A methionine lies in a loop just ahead of two closely spaced cysteines, marking the site on the target, a bacterial HMA domain-containing protein. The binder is an antibody Fv.

Target sequence: MTKIAVPDMMCENCVKRITNALTEADLKFSVSLEEKTVTIDGCENCVKTAVSELEDLGFTPEIP

Starting Fv: VH: QVQLKESGPGLVAPSQSLSITCTVSGFSLTNNQINWVRQPPEKGLEWLGMIDGDDGTVYNSALKSRLSITKDNSKSQVFLKMNSLQTDDTARYYCAMFQLKPFEAYWGQGTLVTVSA VL: NIMMTQSPSSLAVSAGEKVTMSCKSSQSLLYKPLQRNYLAWYQQKPGQSPKLLIYWASNRASGVPDRFTGSGSGTDFTLTINSVQTEDLAVYYCHQFWRGFTFGGGTKLEIK

Predicted starting complex, target first:
Amino acid sequence: MTKIAVPDMMCENCVKRITNALTEADLKFSVSLEEKTVTIDGCENCVKTAVSELEDLGFTPEIP
Amino acid sequence: QVQLKESGPGLVAPSQSLSITCTVSGFSLTNNQINWVRQPPEKGLEWLGMIDGDDGTVYNSALKSRLSITKDNSKSQVFLKMNSLQTDDTARYYCAMFQLKPFEAYWGQGTLVTVSA
Amino acid sequence: NIMMTQSPSSLAVSAGEKVTMSCKSSQSLLYKPLQRNYLAWYQQKPGQSPKLLIYWASNRASGVPDRFTGSGSGTDFTLTINSVQTEDLAVYYCHQFWRGFTFGGGTKLEIK
Repeated sequence: MTKIAVPDMMCENCVKRITNALTEADLKFSVSLEEKTVTIDGCENCVKTAVSELEDLGFTPEIP
Repeated sequence: QVQLKESGPGLVAPSQSLSITCTVSGFSLTNNQINWVRQPPEKGLEWLGMIDGDDGTVYNSALKSRLSITKDNSKSQVFLKMNSLQTDDTARYYCAMFQLKPFEAYWGQGTLVTVSA
Repeated sequence: NIMMTQSPSSLAVSAGEKVTMSCKSSQSLLYKPLQRNYLAWYQQKPGQSPKLLIYWASNRASGVPDRFTGSGSGTDFTLTINSVQTEDLAVYYCHQFWRGFTFGGGTKLEIK
């Protein structure tokens, strides 16, 4: 389980957009608006894919 | 060069609706959010709401029943509508774009709206 | 909503003096994963739009002089101007951007 910080996740619409993108990418994940995090269940390549999807949406993900 | 410019009616009668246009340049509305903020004369800043790249909106809960924010990506324009104006809605209305990376805040010059009989 | 309280509401000082103003939030703005506070400071000079001074509580925005220092964490934040210049006449607003957006009531700085 890898947590990705998403500091610009500001509202419920952000959660919806991230959920749709990561679902279409066939990732196992959870999104927390309260923590402003995306948690990926998977390998390093799954995490890299998730980061790429978040960046494509215009977010600024960081791995703590 | 990021720029935002508000255009509004100036003077509006009580109980009427306000419509303000924010015209933007130097960035895309499909990738950025636009916020509306107002400032009554001699008073502080009050956030009104925002619209994101996918037309998602969030409004200040105290004003939500009177507000509508929409946009036209092809014209680079964002629209604020506020219903049922009263004299205490007199304010300078700003549109602004806030971003986190790089961390920047861009404001329009604001447009004064006076609500008077 | 997160409430933001600024104090004092106004103050007047002579050029060259040190000024400190307070901003308090109704809940913590500390983002523990990145150790950042979702707090910004804006300067609004008479007749102008607000200008970003400080972001992430302590980072100076581009072009902001070194005399401006932001500090604090969690719920208590401070803006300090170490040696006030006449051009610093403005209202200063703190701003939370954790969820929704809330501005403090402002602190008006006057130069004697």

All structures and outcomes here come from computed predictions, with no affinity measured. Binder residues carry the prefix HC (heavy chain) or LC (light chain), and unprefixed residues belong to the target. Numbering is sequential along each chain and follows no antibody scheme. Each design is made from, and compared with, the working design, the best so far.

The first design, LC F101H in CDR-L3, is about as likely to bind as the starting Fv, by the model. Neither ring makes steady contact with the target, which may explain the indifference. The phenylalanine stays.

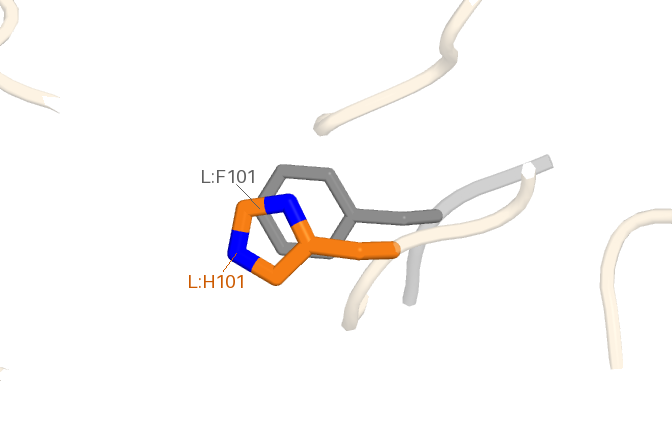
LC F101H is shown with the old side chain gray and the new one orange; target residues, blue in close-ups, are too distant to appear here. Only one of the repeated predictions is pictured each time, with dashes for its possible hydrogen bonds; a bond that most other predictions lack is treated as absent in the text.

Combining HC L100F with LC L34G, LC R36S and LC R99T gives a far poorer predicted binder. In the working design, HC L100 rests against P7, D8 and M10, LC L34 covers A5, P7 and E62, and LC R36 forms a salt bridge with E62, while LC R99 only grazes the target. The variant cannot be placed reliably, so lost packing and charge pairing are only plausible causes.

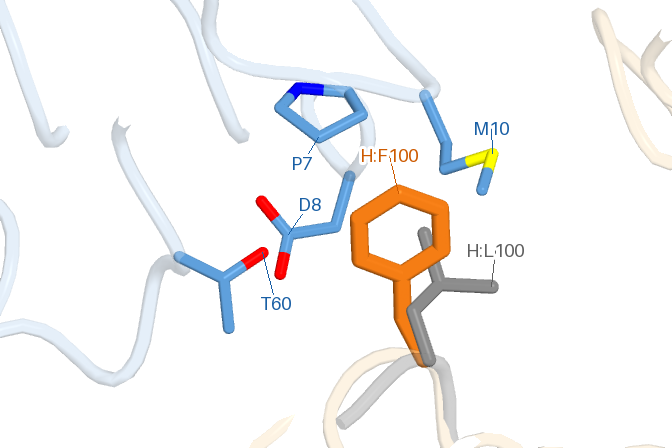
HC L100F is overlaid on the earlier pose, beside P7, D8, M10 and T60.

HC D54A, in CDR-H2, leaves predicted binding essentially unchanged. Alanine gives up the aspartate's salt bridge to R17 but still lies against that arginine, suggesting that this charge pair adds little. The substitution is not kept.

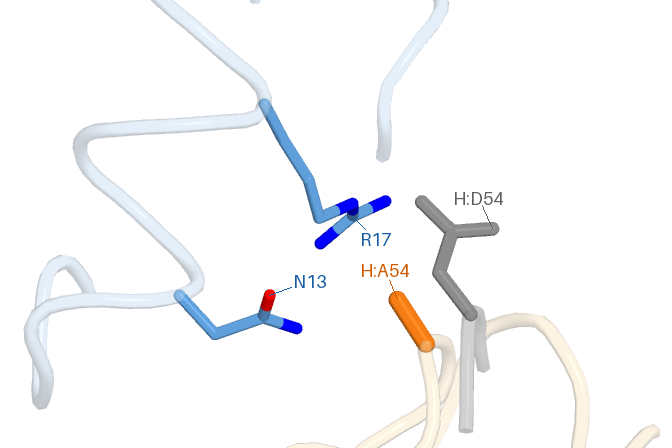
HC D54A is shown with N13 and R17.

With LC Y38E, in CDR-L1, the Fv is less likely to bind, by the model. Tyrosine packs against P7 and K36 and hydrogen-bonds to the P7 backbone. Glutamate trades this for a salt bridge to K36, and LC Y31 loses its bond to the E35 backbone. Neither the charge pair nor new packing elsewhere, on T37 and M10, appears to make up for uncovering the proline.

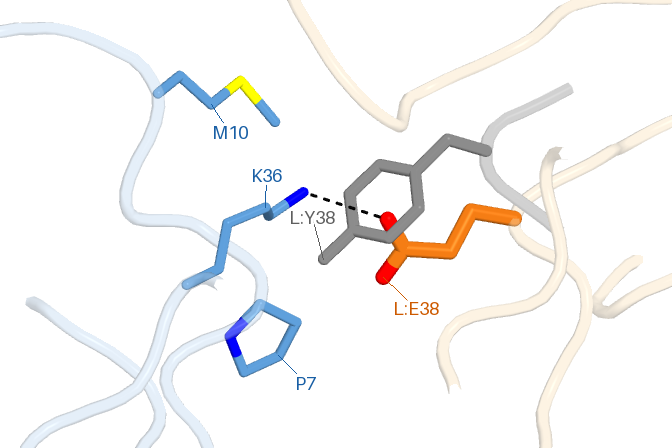
LC Y38E is shown with P7, M10 and K36.

HC N32H, HC D52E and HC D54E together make a better predicted binder, which becomes the working design. HC E52, a methylene longer than aspartate, keeps the hydrogen bond to N13, packs against it and reaches R17 for a salt bridge. HC E54 gives up its own bridge to R17 but bonds to N13 through its backbone, and HC V58 slips off C11. HC H32 makes no steady contact. The reach of HC E52 is an attractive explanation, though this design does not isolate it.

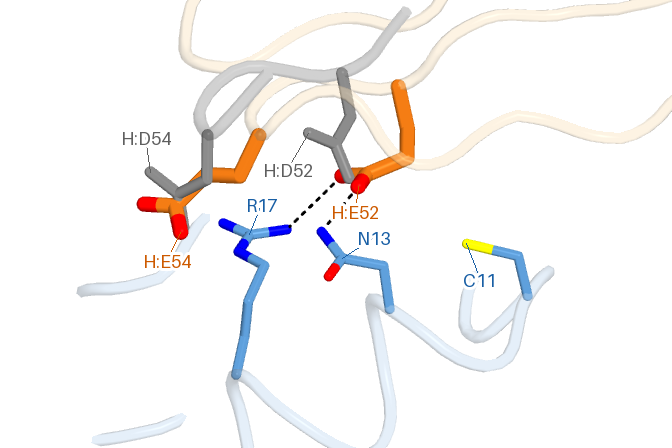
HC D52E and HC D54E are shown with C11, N13 and R17.

HC E52A yields a poorer predicted binder. Alanine loses the hold on both N13 and R17 and finds nothing in exchange, which supports a contribution from the glutamate side chain itself.

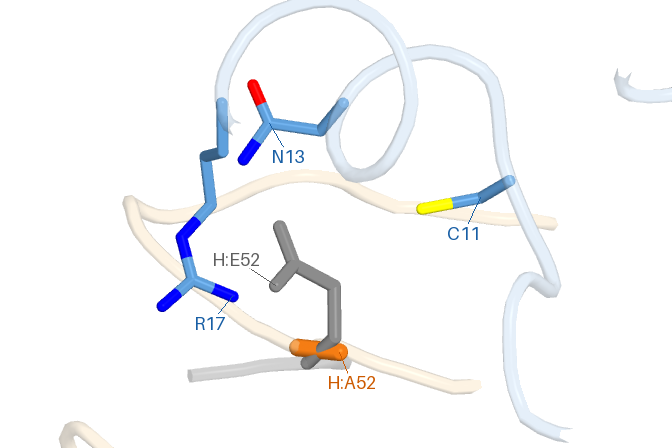
HC E52A is shown with C11, N13 and R17.

A design carrying HC L100H, LC R36Y and LC W98L is, by the model, less likely to bind. HC H100 touches D8 but leaves P7. LC Y36 replaces the salt bridge to E62 with a hydrogen bond and packing. LC L98 keeps the backbone bond to K36 without the tryptophan's packing. Any of these changes could be responsible.

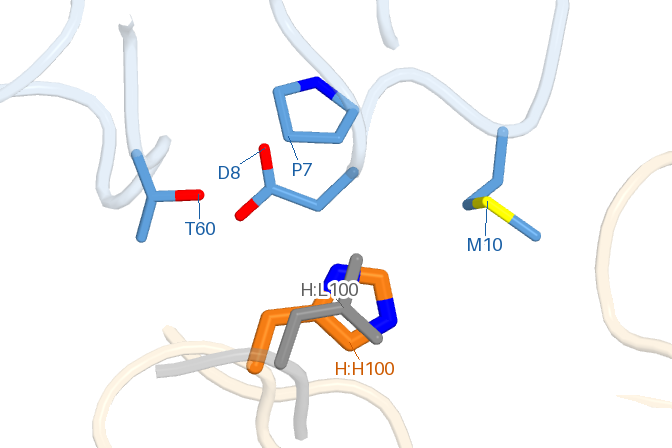
HC L100H is shown with P7, D8, M10 and T60.

HC Q33K, in CDR-H1, produces a better predicted binder and is carried forward. Where glutamine has no steady partner, lysine hydrogen-bonds to the D8 backbone and lies against M10, as suits an amine on a long aliphatic stem. Nearby, HC N31 gains a bond to the D56 backbone and contact with L57 and G58. These gains seem to outweigh the contacts that HC E54 loses with N13 and R17, and LC Y31 with P7.

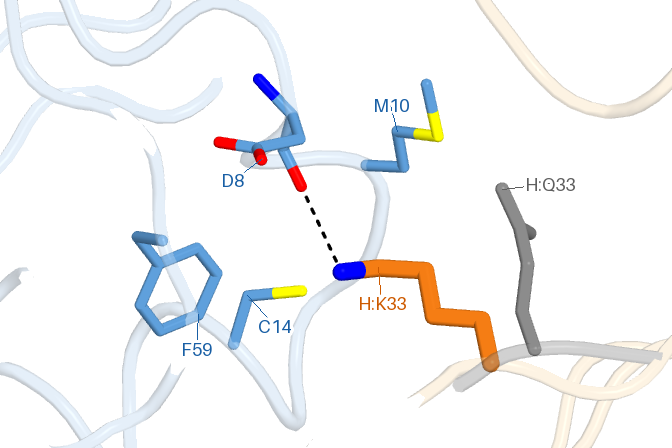
HC Q33K is shown with D8, M10, C14 and F59.

HC G53E, HC V58P, HC L100P and LC R36K leave the Fv far less likely to bind, by the model. They alter residues that meet C11 (HC V58), P7 and D8 (HC L100), and E62 (LC R36). No dependable pose emerges to explain the result, although adding prolines and removing a glycine could distort the loops.

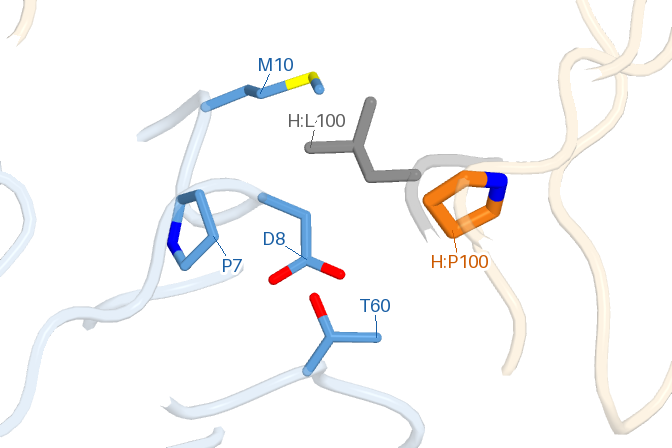
HC L100P is shown with P7, D8, M10 and T60.

The set HC V58T, HC K101L, LC Y31D and LC Y38S gives a far poorer predicted binder. Between them, the two tyrosines cover A5, P7 and K36 and hydrogen-bond to the target's backbone, whereas their small, polar replacements hardly reach it. Contacts with C11, M10, D56 and L57 also fade. HC L101 adds packing on P7 and E62, apparently too little to compensate. The missing rings are a likely cause, but not an isolated one.

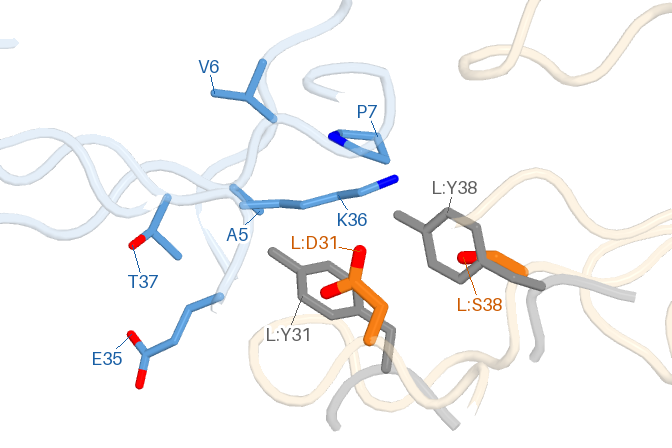
LC Y31D and LC Y38S are shown with A5, V6, P7, E35, K36 and T37.

With HC N31H, HC E52D, LC L34M and LC R36Y, the model finds binding far less likely. The shorter HC D52 still pairs with R17 but lets go of C11, N13 and C14. HC H31 loses the bond to the D56 backbone, LC M34 merely brushes the target, and LC Y36 leaves E62 for P7. With both chains loosened, the cost may well be shared.

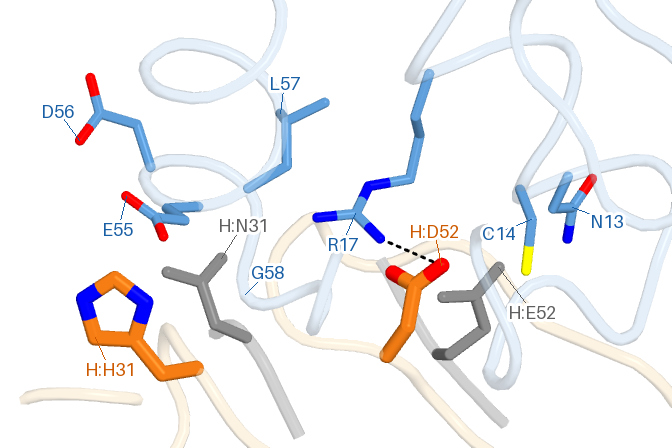
HC E52D and HC N31H are shown with N13, C14, R17, D56, L57 and G58.

A design with HC N31Y, HC E52H and HC L100K is a far poorer predicted binder. It removes the acid facing R17, enlarges the residue beside D56 and puts a charge where leucine meets P7. Each could be harmful, but the pose is too uncertain to show new contacts.

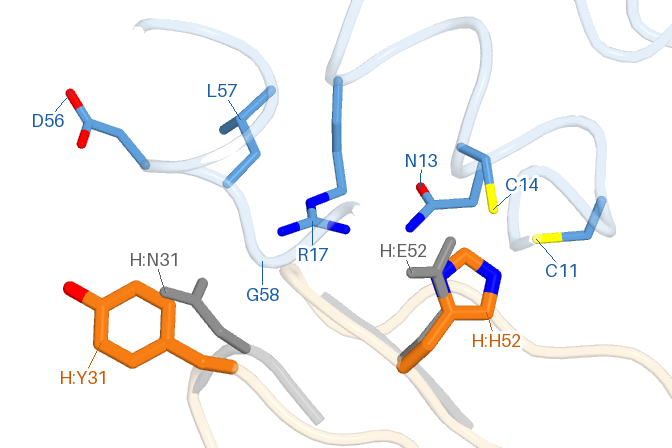
HC E52H and HC N31Y are overlaid on the earlier pose, near N13, C14, R17, D56 and L57.

LC Y38M makes the Fv more likely to bind, by the model, and joins the working design. Methionine preserves the packing on P7 and K36 without tyrosine's hydrogen bond. Elsewhere, HC M50 meets M10, HC L100 reaches T60, and LC Y31 shifts a hydrogen bond from the backbone of E35 to that of V6. LC L34 leaves P7, and HC E52 loses its backbone bond to N13. Taken with the glutamate and serine variants, this suggests that LC position 38 needs nonpolar bulk more than a polar bond.

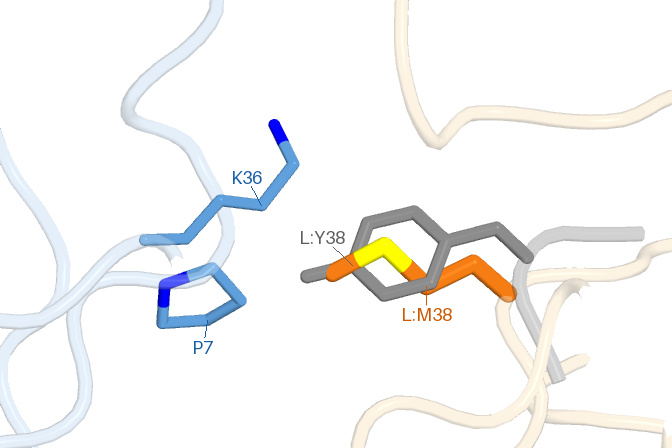
LC Y38M is shown with P7 and K36.

HC L29I, HC K33Q, LC R99K and LC F101H give a better predicted binder, and all four are kept. The restored HC Q33 now bonds to the D8 backbone as lysine does, and LC H101 takes over the phenylalanine's contact with M10. HC I29 and LC K99 have no steady partners. HC E52 gains packing on N13, while LC W98 loses it on K36. These small shifts do not explain the improvement.

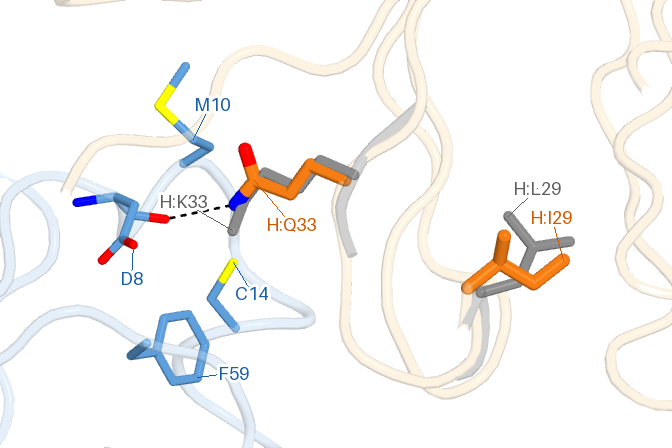
HC K33Q and HC L29I are shown with D8, M10, C14 and F59.

Adding HC E52D, HC G53L and LC Y31T makes binding far less likely, by the model. HC D52 retains only a hydrogen bond to N13. HC L53 touches G58 but lacks glycine's backbone bond to N13, and LC T31 loses the tyrosine's whole footprint. Contacts with D56, L57 and M10 also go. New ones, including a salt bridge from LC K99 to E34, apparently fail to offset these losses.

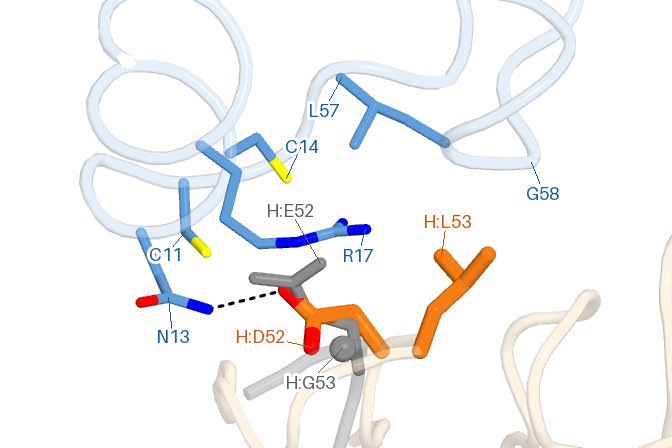
HC E52D and HC G53L are shown with C11, N13, C14, R17, L57 and G58.

The best design overall is therefore the fourteenth, which differs from the start by HC L29I, HC N32H, HC D52E, HC D54E, LC Y38M, LC R99K and LC F101H. It is a far better predicted binder than the starting Fv, and its interface is modelled with confidence.

Final Fv: VH: QVQLKESGPGLVAPSQSLSITCTVSGFSITNHQINWVRQPPEKGLEWLGMIEGEDGTVYNSALKSRLSITKDNSKSQVFLKMNSLQTDDTARYYCAMFQLKPFEAYWGQGTLVTVSA VL: NIMMTQSPSSLAVSAGEKVTMSCKSSQSLLYKPLQRNMLAWYQQKPGQSPKLLIYWASNRASGVPDRFTGSGSGTDFTLTINSVQTEDLAVYYCHQFWKGHTFGGGTKLEIK

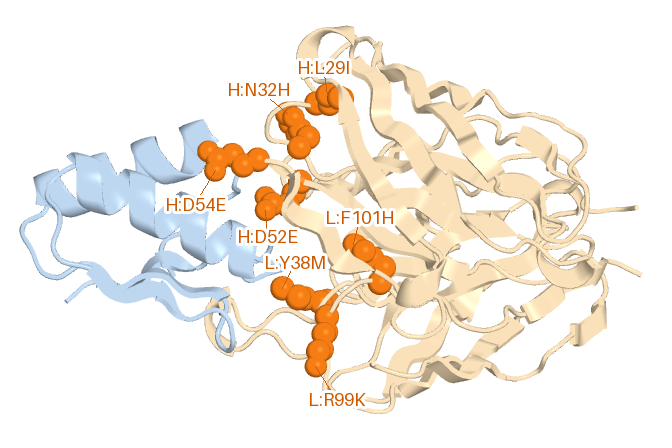
The final complex shows the target in pale blue and the binder in pale orange, with side chains that differ from the start as orange spheres.

The predictions favor a binder that treats two parts of this target differently. The polar patch of C11, N13, C14 and R17 suits a long acidic side chain, glutamate, at HC position 52, whereas the charge at HC position 54 appears dispensable. The patch around P7 suits nonpolar cover, with methionine the best residue tried at LC position 38. Between them, the D8 backbone takes a hydrogen bond from lysine or glutamine at HC position 33, depending on the surrounding sequence.

The predictions also favor keeping the aromatic LC Y31, the aliphatic HC L100 and LC L34, the basic LC R36 opposite E62, and the compact HC N31 and HC G53, although the evidence for these comes only from combined substitutions. They argue against shortening HC E52, placing an acid at LC position 38, and making combined changes that strip the packing from P7 or add prolines to the contacting heavy-chain loops.